# Antibody mutations against a Lentisphaeria ferredoxin domain

A phenylalanine on a helix is the only aromatic residue in this binding site, which also takes in strands and loops. The target is a (2Fe-2S) ferredoxin domain-containing protein from Lentisphaeria, possibly just one domain of it, and the binder is an antibody Fv. All structures and outcomes here are computed predictions, and none comes from an assay.

Target sequence: MKHTIVICMGSSCFARGNKRNLKIIEEYLAGHRIDCTLTGRGCVGKCRTGPNLSIDGENFERVDSESLIDLLEAKLKER

Starting design: VH: QITLKESGPTLVKPTQTLTLTCTFSGFSLDDPDAVLSWIRQPPGKALEWLASIKGGPVEIYNPSLKSRLTVTKDTSKNQVVLTMTNMDPVDTATYYCAREKDRVFLYWGQGTLVTVSS VL: DIQMTQSPSSLSTSVGDRVTITCRASQDIEDDLAWYQQKPGKAPKLLIYDASTLHSGVASRFSGSGSGTDFTFTISSLQPEDVATYFCQQHYSLNRTFGQGTKLEIK

Co-folded model of the target and the binder:
Amino acid sequence: MKHTIVICMGSSCFARGNKRNLKIIEEYLAGHRIDCTLTGRGCVGKCRTGPNLSIDGENFERVDSESLIDLLEAKLKER
Amino acid sequence: QITLKESGPTLVKPTQTLTLTCTFSGFSLDDPDAVLSWIRQPPGKALEWLASIKGGPVEIYNPSLKSRLTVTKDTSKNQVVLTMTNMDPVDTATYYCAREKDRVFLYWGQGTLVTVSS
Amino acid sequence: DIQMTQSPSSLSTSVGDRVTITCRASQDIEDDLAWYQQKPGKAPKLLIYDASTLHSGVASRFSGSGSGTDFTFTISSLQPEDVATYFCQQHYSLNRTFGQGTKLEIK
Repeated sequence: MKHTIVICMGSSCFARGNKRNLKIIEEYLAGHRIDCTLTGRGCVGKCRTGPNLSIDGENFERVDSESLIDLLEAKLKER
Repeated sequence: QITLKESGPTLVKPTQTLTLTCTFSGFSLDDPDAVLSWIRQPPGKALEWLASIKGGPVEIYNPSLKSRLTVTKDTSKNQVVLTMTNMDPVDTATYYCAREKDRVFLYWGQGTLVTVSS
Repeated sequence: DIQMTQSPSSLSTSVGDRVTITCRASQDIEDDLAWYQQKPGKAPKLLIYDASTLHSGVASRFSGSGSGTDFTFTISSLQPEDVATYFCQQHYSLNRTFGQGTKLEIK
């Protein structure tokens, strides 16, 4: 199953932690050999809810690095 | 010593699908840190990143072109293949493959000019 | 997308002169900026990454500086073989983007 992750690359989201989140996501996908398309997008008027990302079309807001691994495991592991 | 070489057709008709192959040596895409990328340059214009593929089958696409691009790898042949659908004359460019690290393009192939015309 | 704007678009100067090229990012990219040299008919060659770190084997007359949004590339003493187009590239975001290039010629 190929997954899709869209990560907000807007300056607010990156400053709020999506730069660190991106590194964690890339390491997680490679380490678990998860078949995934990874796409960056600008902030679409949602700067206050950042860091924003979506996994397989489901949106997530205020994603911090401490909870990110749990989110990835819940959404990407063994579909 | 790292080397990369692009191969494929030099002339493609509008609406056809372009398929390019990058053959490389001196590294393996089984290495999770290894990233191979495709970049193009229309004549006299800026470079445009198209796609990257990492070890542990992660594909990353330029979002403006994502619906037209597919990148795949064959690690046993040390090859990466780019497929770009629905070619148009504006896609005429030199296409490069490159070895990247931390989103920096360290080693480049010589490039192959692809002309899209009737 | 992070837009990269180079200045000047072209430059003509004499052998031995100091050359300065600038690159501006549309947002703060820390020091995640690379510089490439591209000679006519050839692939780009990496010169500098992380704003100021010379890639292995690159001549010491090339240097880079800056952080945030404003970056500078310098050739301390222009040599005939430095005739090329120079490009900056941000490696900060997932969407790699390049500057439009600066064409360097000798008078």

Antibody residues carry HC (heavy chain) or LC (light chain), and residues without a prefix belong to the target. Numbering runs sequentially along each chain. Each variant is built on the best design so far, the incumbent, and compared with it. Mutations carry forward only when a variant becomes the incumbent.

## HC I60Y

HC I60, in CDR-H2, rests against L38 on a target strand. A tyrosine here makes a better binder: agree or disagree?

Disagree; it is predicted to bind worse. The variant has no reliable pose, so its contacts are unknown, but the ring may be too bulky for the space.

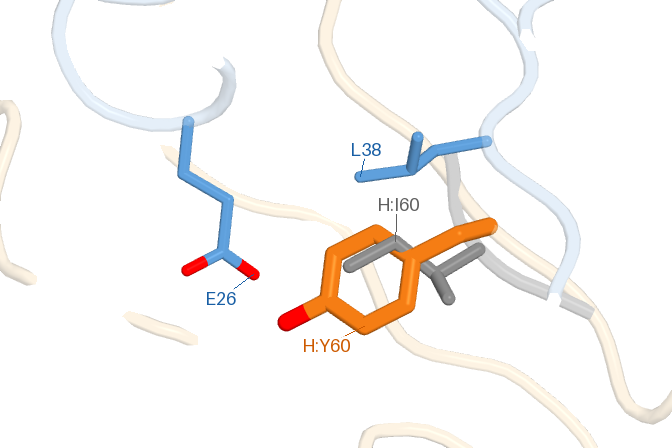
HC I60Y is overlaid on the incumbent's pose, with the old side chain gray, the new one orange and target E26 and L38 blue. In every panel, a dashed line is a polar contact in that particular model; some don't hold up in repeat predictions, and the text doesn't count them.

## HC I60V and HC Y61W

HC I60 touches L38, and its neighbour HC Y61 lies against T37. With valine and tryptophan in their places, is the binder better, worse or equivalent?

Worse, by prediction, and its placement is uncertain. One side chain shrinks while the other grows, and either could disturb the fit along the strand.

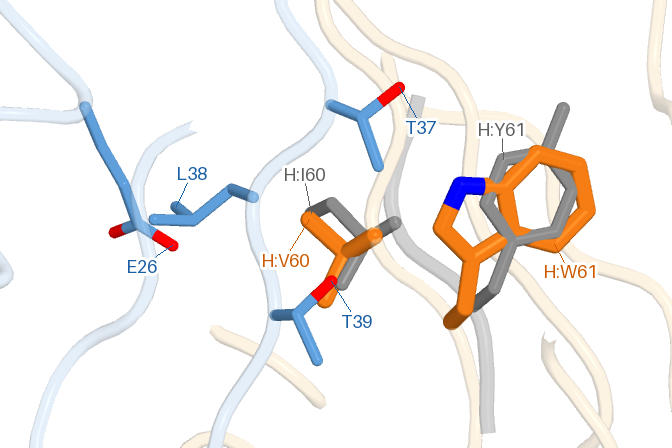
HC I60V and HC Y61W appear with target E26, T37, L38 and T39.

## LC L94V

LC L94, in CDR-L3, nestles among M9, L22, L38 and T39. Would a valine hold the target more firmly?

No, the predicted hold is far weaker, and no dependable pose emerges. Valine is also hydrophobic, but it is shorter and probably cannot span this patch.

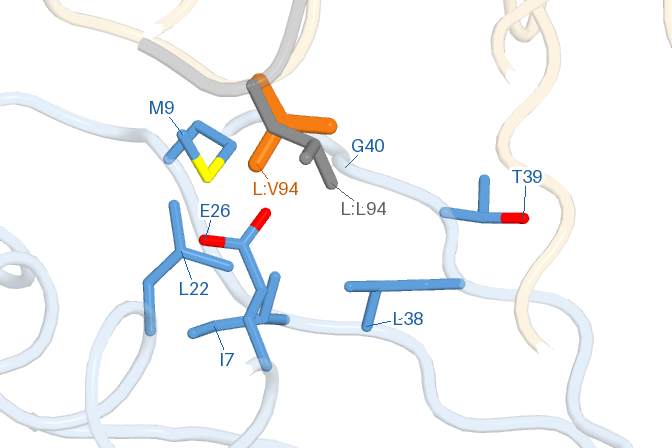
LC L94V is overlaid on the incumbent's pose near target M9, L22, L38 and T39.

## LC Y92E and LC L94V

LC Y92, also in CDR-L3, leans on F14 and K19, while LC L94 fills the patch around M9 and L22. Glutamate and valine at these positions improve binding: agree or disagree?

Disagree; computed binding is worse, with no trustworthy pose. The drop is smaller than with the valine alone, and there are no contacts to explain why.

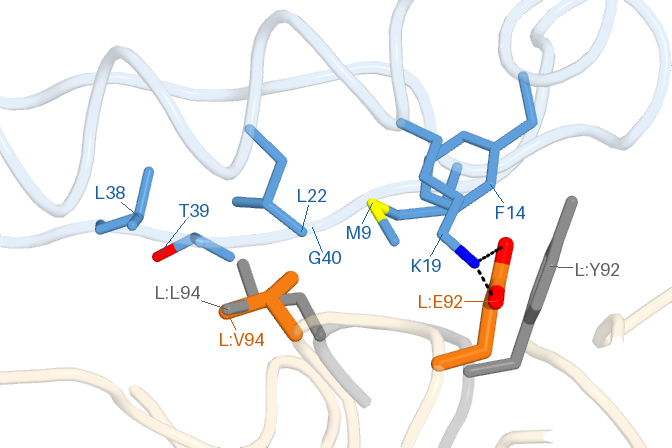
LC Y92E and LC L94V appear with target M9, F14, K19, L22 and L38.

## HC G56E

HC G56, in CDR-H2, only grazes L29, A30, R33 and I34. Does glutamate give a better, worse or equivalent binder?

An equivalent one, by prediction. The glutamate lies against R33 and forms a salt bridge with it, and HC K54 gains another with E26. The cost of pulling these charges away from water may cancel their attraction.

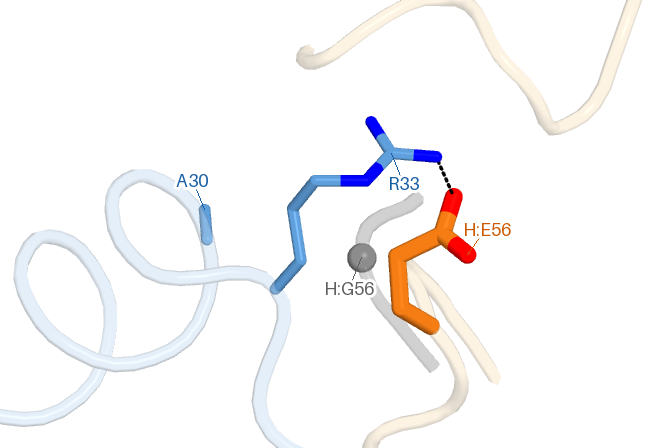
HC G56E appears with target A30 and R33.

## HC E59T and LC D32K

HC E59, in CDR-H2, forms a salt bridge with K2, sits near the like-charged D35 and makes backbone hydrogen bonds with C36 and L38. LC D32, in CDR-L1, pairs with K19. Would threonine and lysine, respectively, tighten the hold?

No, the modelled hold is looser and the pose is unresolved. A lysine facing K19 could well be repelled, though the effects of the two mutations cannot be separated.

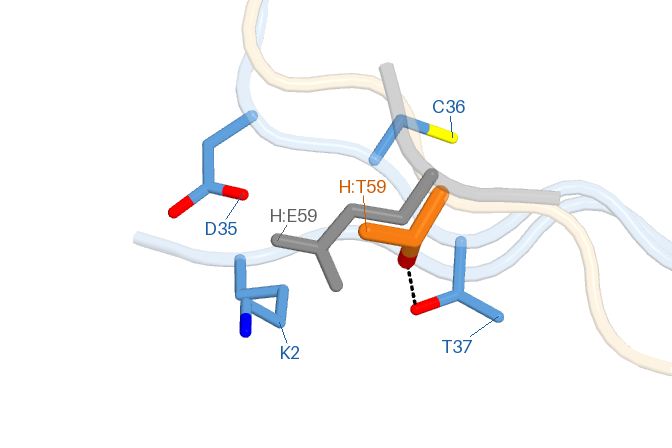
HC E59T appears with target K2, D35, C36 and T37.

## HC G55R and HC G56Y

In CDR-H2, HC G55 brushes A30, and HC G56 skims L29, A30, R33 and I34. Arginine and tyrosine here make a better binder: agree or disagree?

Disagree; binding is predicted to be worse, with no settled pose. Since HC position 56 accepts glutamate, it does not strictly need glycine. The trouble may be the bulk of tyrosine or the change at HC position 55.

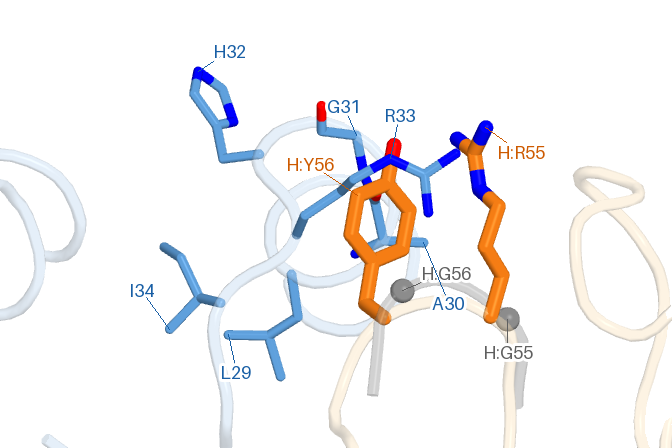
HC G55R and HC G56Y are overlaid on the incumbent's pose near target L29, A30, R33 and I34.

## HC P57M

HC P57, in CDR-H2, sits against R33 and D35 and shares a backbone hydrogen bond with C36. Is the methionine variant better, worse or equivalent?

It is predicted to be far better, and it becomes the incumbent. Methionine keeps those contacts and adds I34. HC P32 and HC K54 now meet A30, while HC I60 leaves L38. Proline restricts the backbone, so removing it may let the loop settle more comfortably.

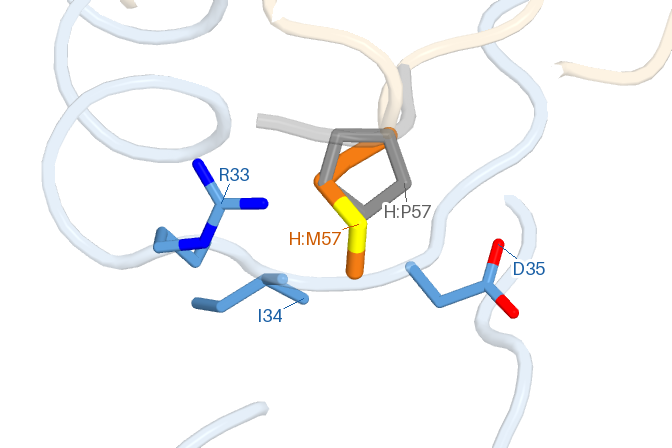
HC P57M appears with target R33, I34 and D35.

## LC N95Q

In the incumbent, LC N95 of CDR-L3 makes only glancing contact with M9 and G40. Would the longer glutamine hold on more firmly?

No, less firmly, according to the prediction. Glutamine does form a hydrogen bond to the G40 backbone, so the contacts do not explain the loss.

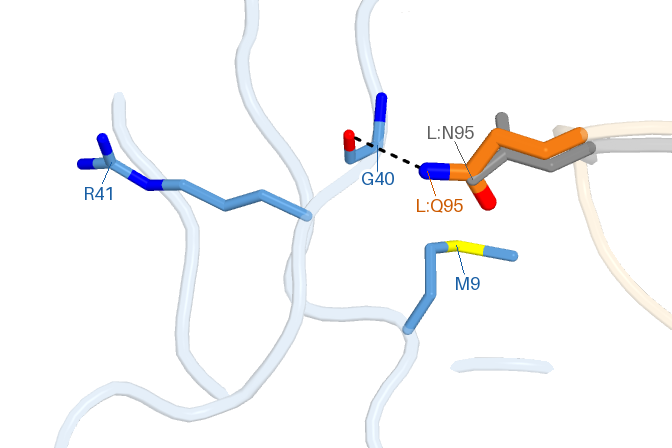
LC N95Q appears with target M9, G40 and R41.

## HC K54F and LC L94H

HC K54, in CDR-H2, lies along E26 and A30, and LC L94 touches M9, L22, L38 and T39. Phenylalanine and histidine in their places improve binding: agree or disagree?

Disagree; predicted binding is far worse, and the pose is uncertain. A polar ring probably suits the leucine's largely hydrophobic patch poorly, but the phenylalanine may also contribute.

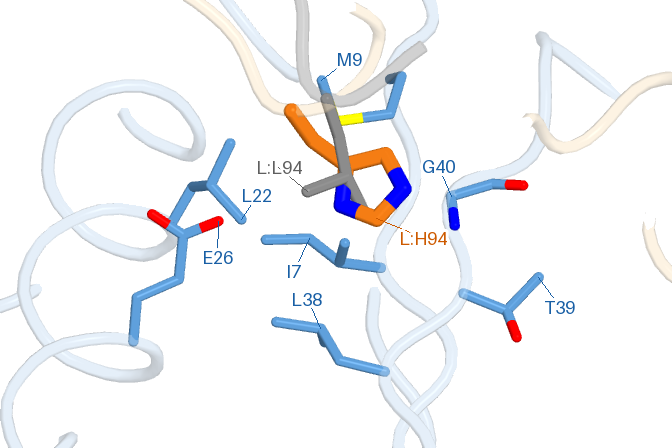
LC L94H appears with target M9, L22, L38 and T39.

## HC V58K

HC V58, in CDR-H2, presses against L29 on a target helix. Does lysine make the binder better, worse or equivalent?

Far worse, by prediction, with no reliable placement. A long, charged side chain is likely costly to bury against leucine.

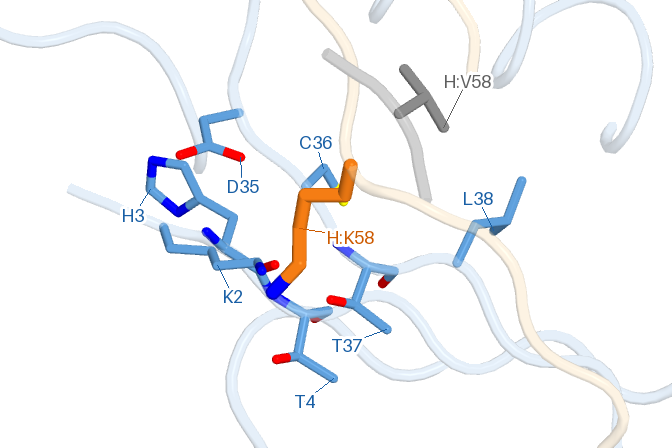
HC V58K is overlaid on the incumbent's pose with target K2, D35, C36, T37 and L38.

## HC M57H and LC S93T

HC M57 contacts R33, I34 and D35 and bonds to the C36 backbone. LC S93, in CDR-L3, scarcely reaches M9. Would histidine and threonine, respectively, give a firmer hold?

Yes, the computed hold is firmer, and both mutations enter the incumbent. Histidine gives up I34, keeps the R33 and C36 contacts, and forms a hydrogen bond to D35. Threonine settles against M9 and F14. Close approaches between like charges also disappear, for HC E59 with D35 and for HC K73 with R33. Either mutation, or both, could account for the gain.

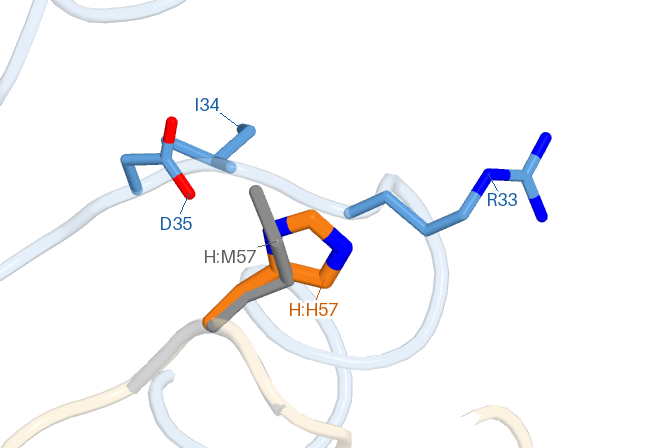
HC M57H appears with target R33, I34 and D35.

## HC E59K

HC E59 still has its salt bridge with K2 and its backbone bonds with C36 and L38. Reversing its charge with lysine makes a better binder: agree or disagree?

Agree; it is predicted to bind better and becomes the incumbent. The backbone bonds remain, while the salt bridge goes and nothing replaces it. A positive charge may suit nearby D35, but the contacts alone do not explain the gain.

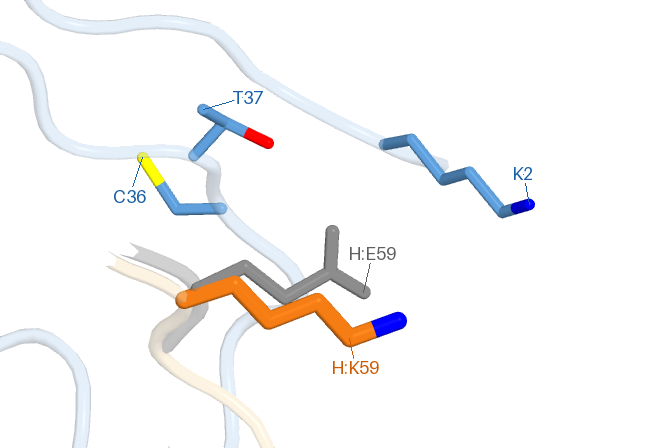
HC E59K appears with target K2, C36 and T37.

## LC L94V alongside LC T93

LC L94 still touches M9, L22, L38 and T39, now with threonine as its neighbour. On this incumbent, is valine better, worse or equivalent?

Worse, as modelled. Valine retains M9 and L22 but loses L38 and T39, and HC I60 regains contact with L38. This supports the idea that leucine's length lets it reach across to the strand.

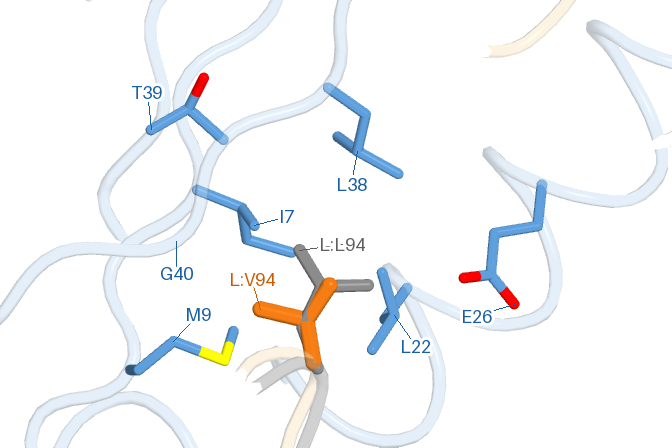
LC L94V appears with target M9, L22, L38 and T39.

## HC D30Y

HC D30, in CDR-H1, is only just in contact with R33. Would tyrosine hold the target more firmly?

No, the expected hold is about the same. Tyrosine lies against R33 and adds a hydrogen bond involving the backbone, while HC K59 comes near the like-charged K2. These effects may offset each other, or this position may matter little.

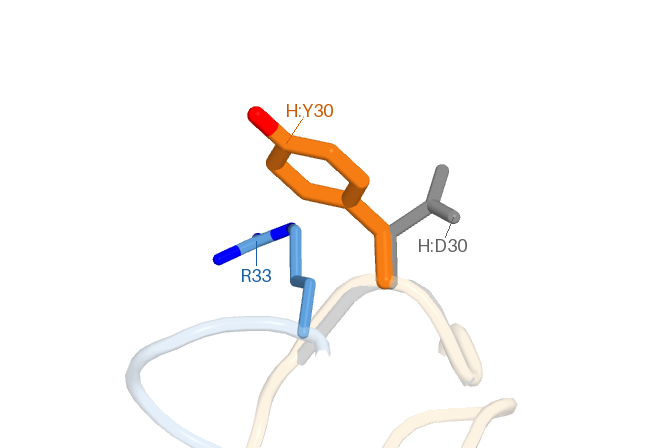
HC D30Y appears with target R33.

## HC V58R

HC V58 now sits among L29, A30 and L38. Arginine here improves binding: agree or disagree?

Disagree; predicted binding is far worse, and no convincing pose emerges. As with lysine, both length and charge seem ill suited to this hydrophobic spot.

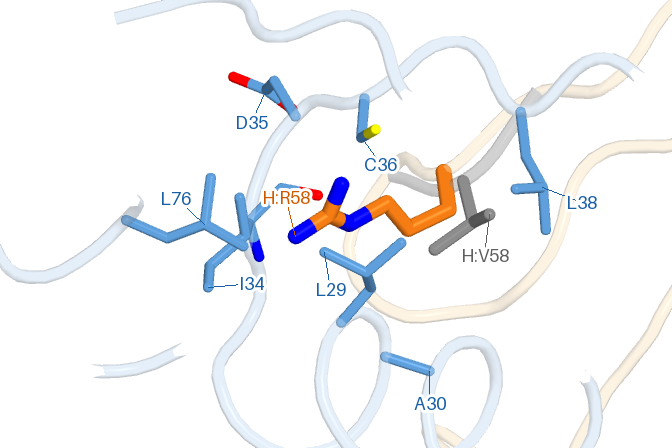
HC V58R is overlaid on the incumbent's pose with target L29, A30, C36 and L38.

## HC V58F and LC Y92E

HC V58 contacts L29, A30 and L38, and LC Y92 rests on F14 and K19. With phenylalanine and glutamate, respectively, is the binder better, worse or equivalent?

Far worse, by prediction. Both keep the old contacts, with phenylalanine adding E26 and C36 and glutamate forming a salt bridge with K19. Among other gains, HC K59 pairs with D35. However, HC H57 loses its hydrogen bonds to D35 and the C36 backbone. The larger ring may push CDR-H2 out of position, although neither mutation is tested alone.

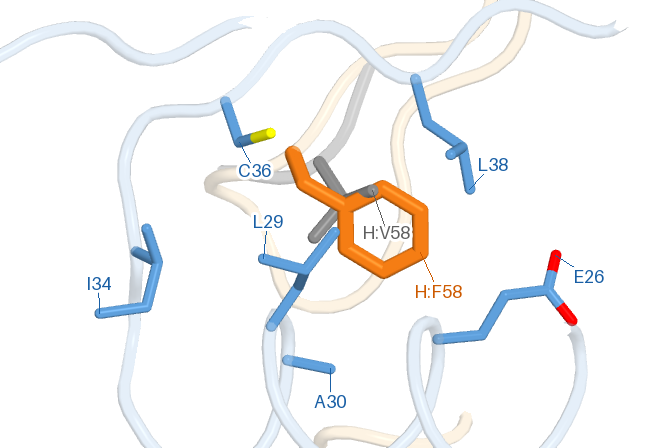
HC V58F appears with target E26, L29, A30, C36 and L38.

## HC R103W

HC R103, in CDR-H3, forms a salt bridge with E26 on a target helix. Would tryptophan give a firmer hold?

No, the predicted hold is about as firm as before. Tryptophan lies across L22, K23 and E26 and donates a hydrogen bond to E26. LC N95 gains contact with M9, and LC L94 loses T39. The new contacts appear roughly to repay the lost ones.

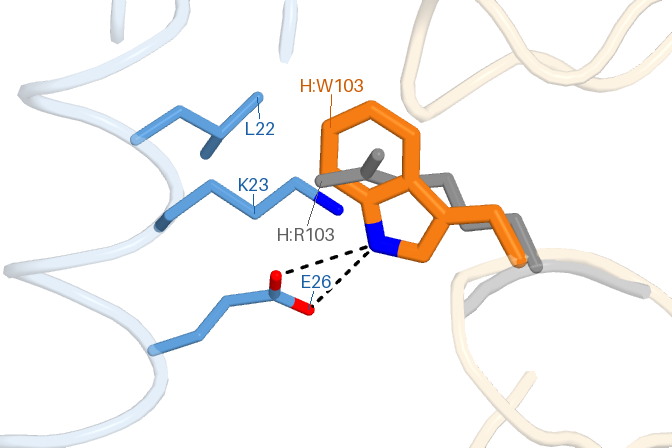
HC R103W appears with target L22, K23 and E26.

## What this target wants from a binder

The best design overall differs from the start by HC P57H, HC E59K and LC S93T. It is predicted to bind far better than the start, and its interface is modelled with confidence.

Final design: VH: QITLKESGPTLVKPTQTLTLTCTFSGFSLDDPDAVLSWIRQPPGKALEWLASIKGGHVKIYNPSLKSRLTVTKDTSKNQVVLTMTNMDPVDTATYYCAREKDRVFLYWGQGTLVTVSS VL: DIQMTQSPSSLSTSVGDRVTITCRASQDIEDDLAWYQQKPGKAPKLLIYDASTLHSGVASRFSGSGSGTDFTFTISSLQPEDVATYFCQQHYTLNRTFGQGTKLEIK

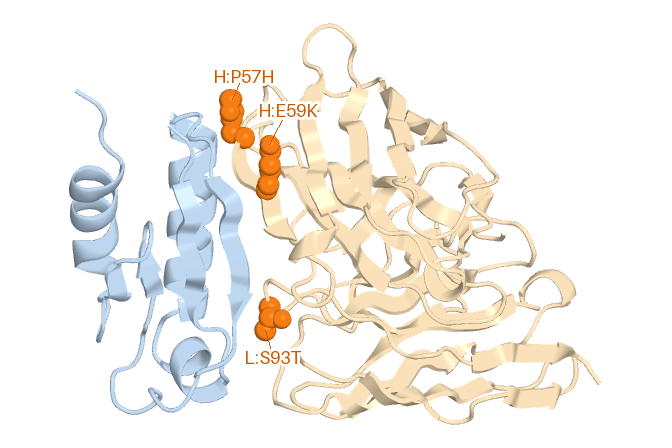
The whole final complex shows the target in pale blue, the binder in pale orange and the side chains that differ from the start as orange spheres.

The predictions favor a CDR-H2 that pairs its backbone with C36 and L38 through HC positions 57 and 59. At HC position 57, methionine ranks far above proline, and histidine ranks higher still when accompanied by LC T93. On that background, lysine is preferred to glutamate at HC position 59. Between them, the small, hydrophobic HC V58 fits against L29, A30 and L38, and every variant with a larger or charged residue there fares far worse.

On the light chain, the predictions favor leucine at LC position 94, reaching from M9 and L22 to L38 and T39. Beside it, LC Y92 and LC T93 cover F14, and the acidic LC E30 and LC D32 pair with K19. Opposite E26, HC position 103 accepts arginine or tryptophan.

The predictions argue against shortening LC L94, lengthening LC N95 or putting tyrosine at HC position 60. They also give little reason to add contacts for their own sake, since new ones with R33 from HC positions 30 and 56 leave computed binding about the same.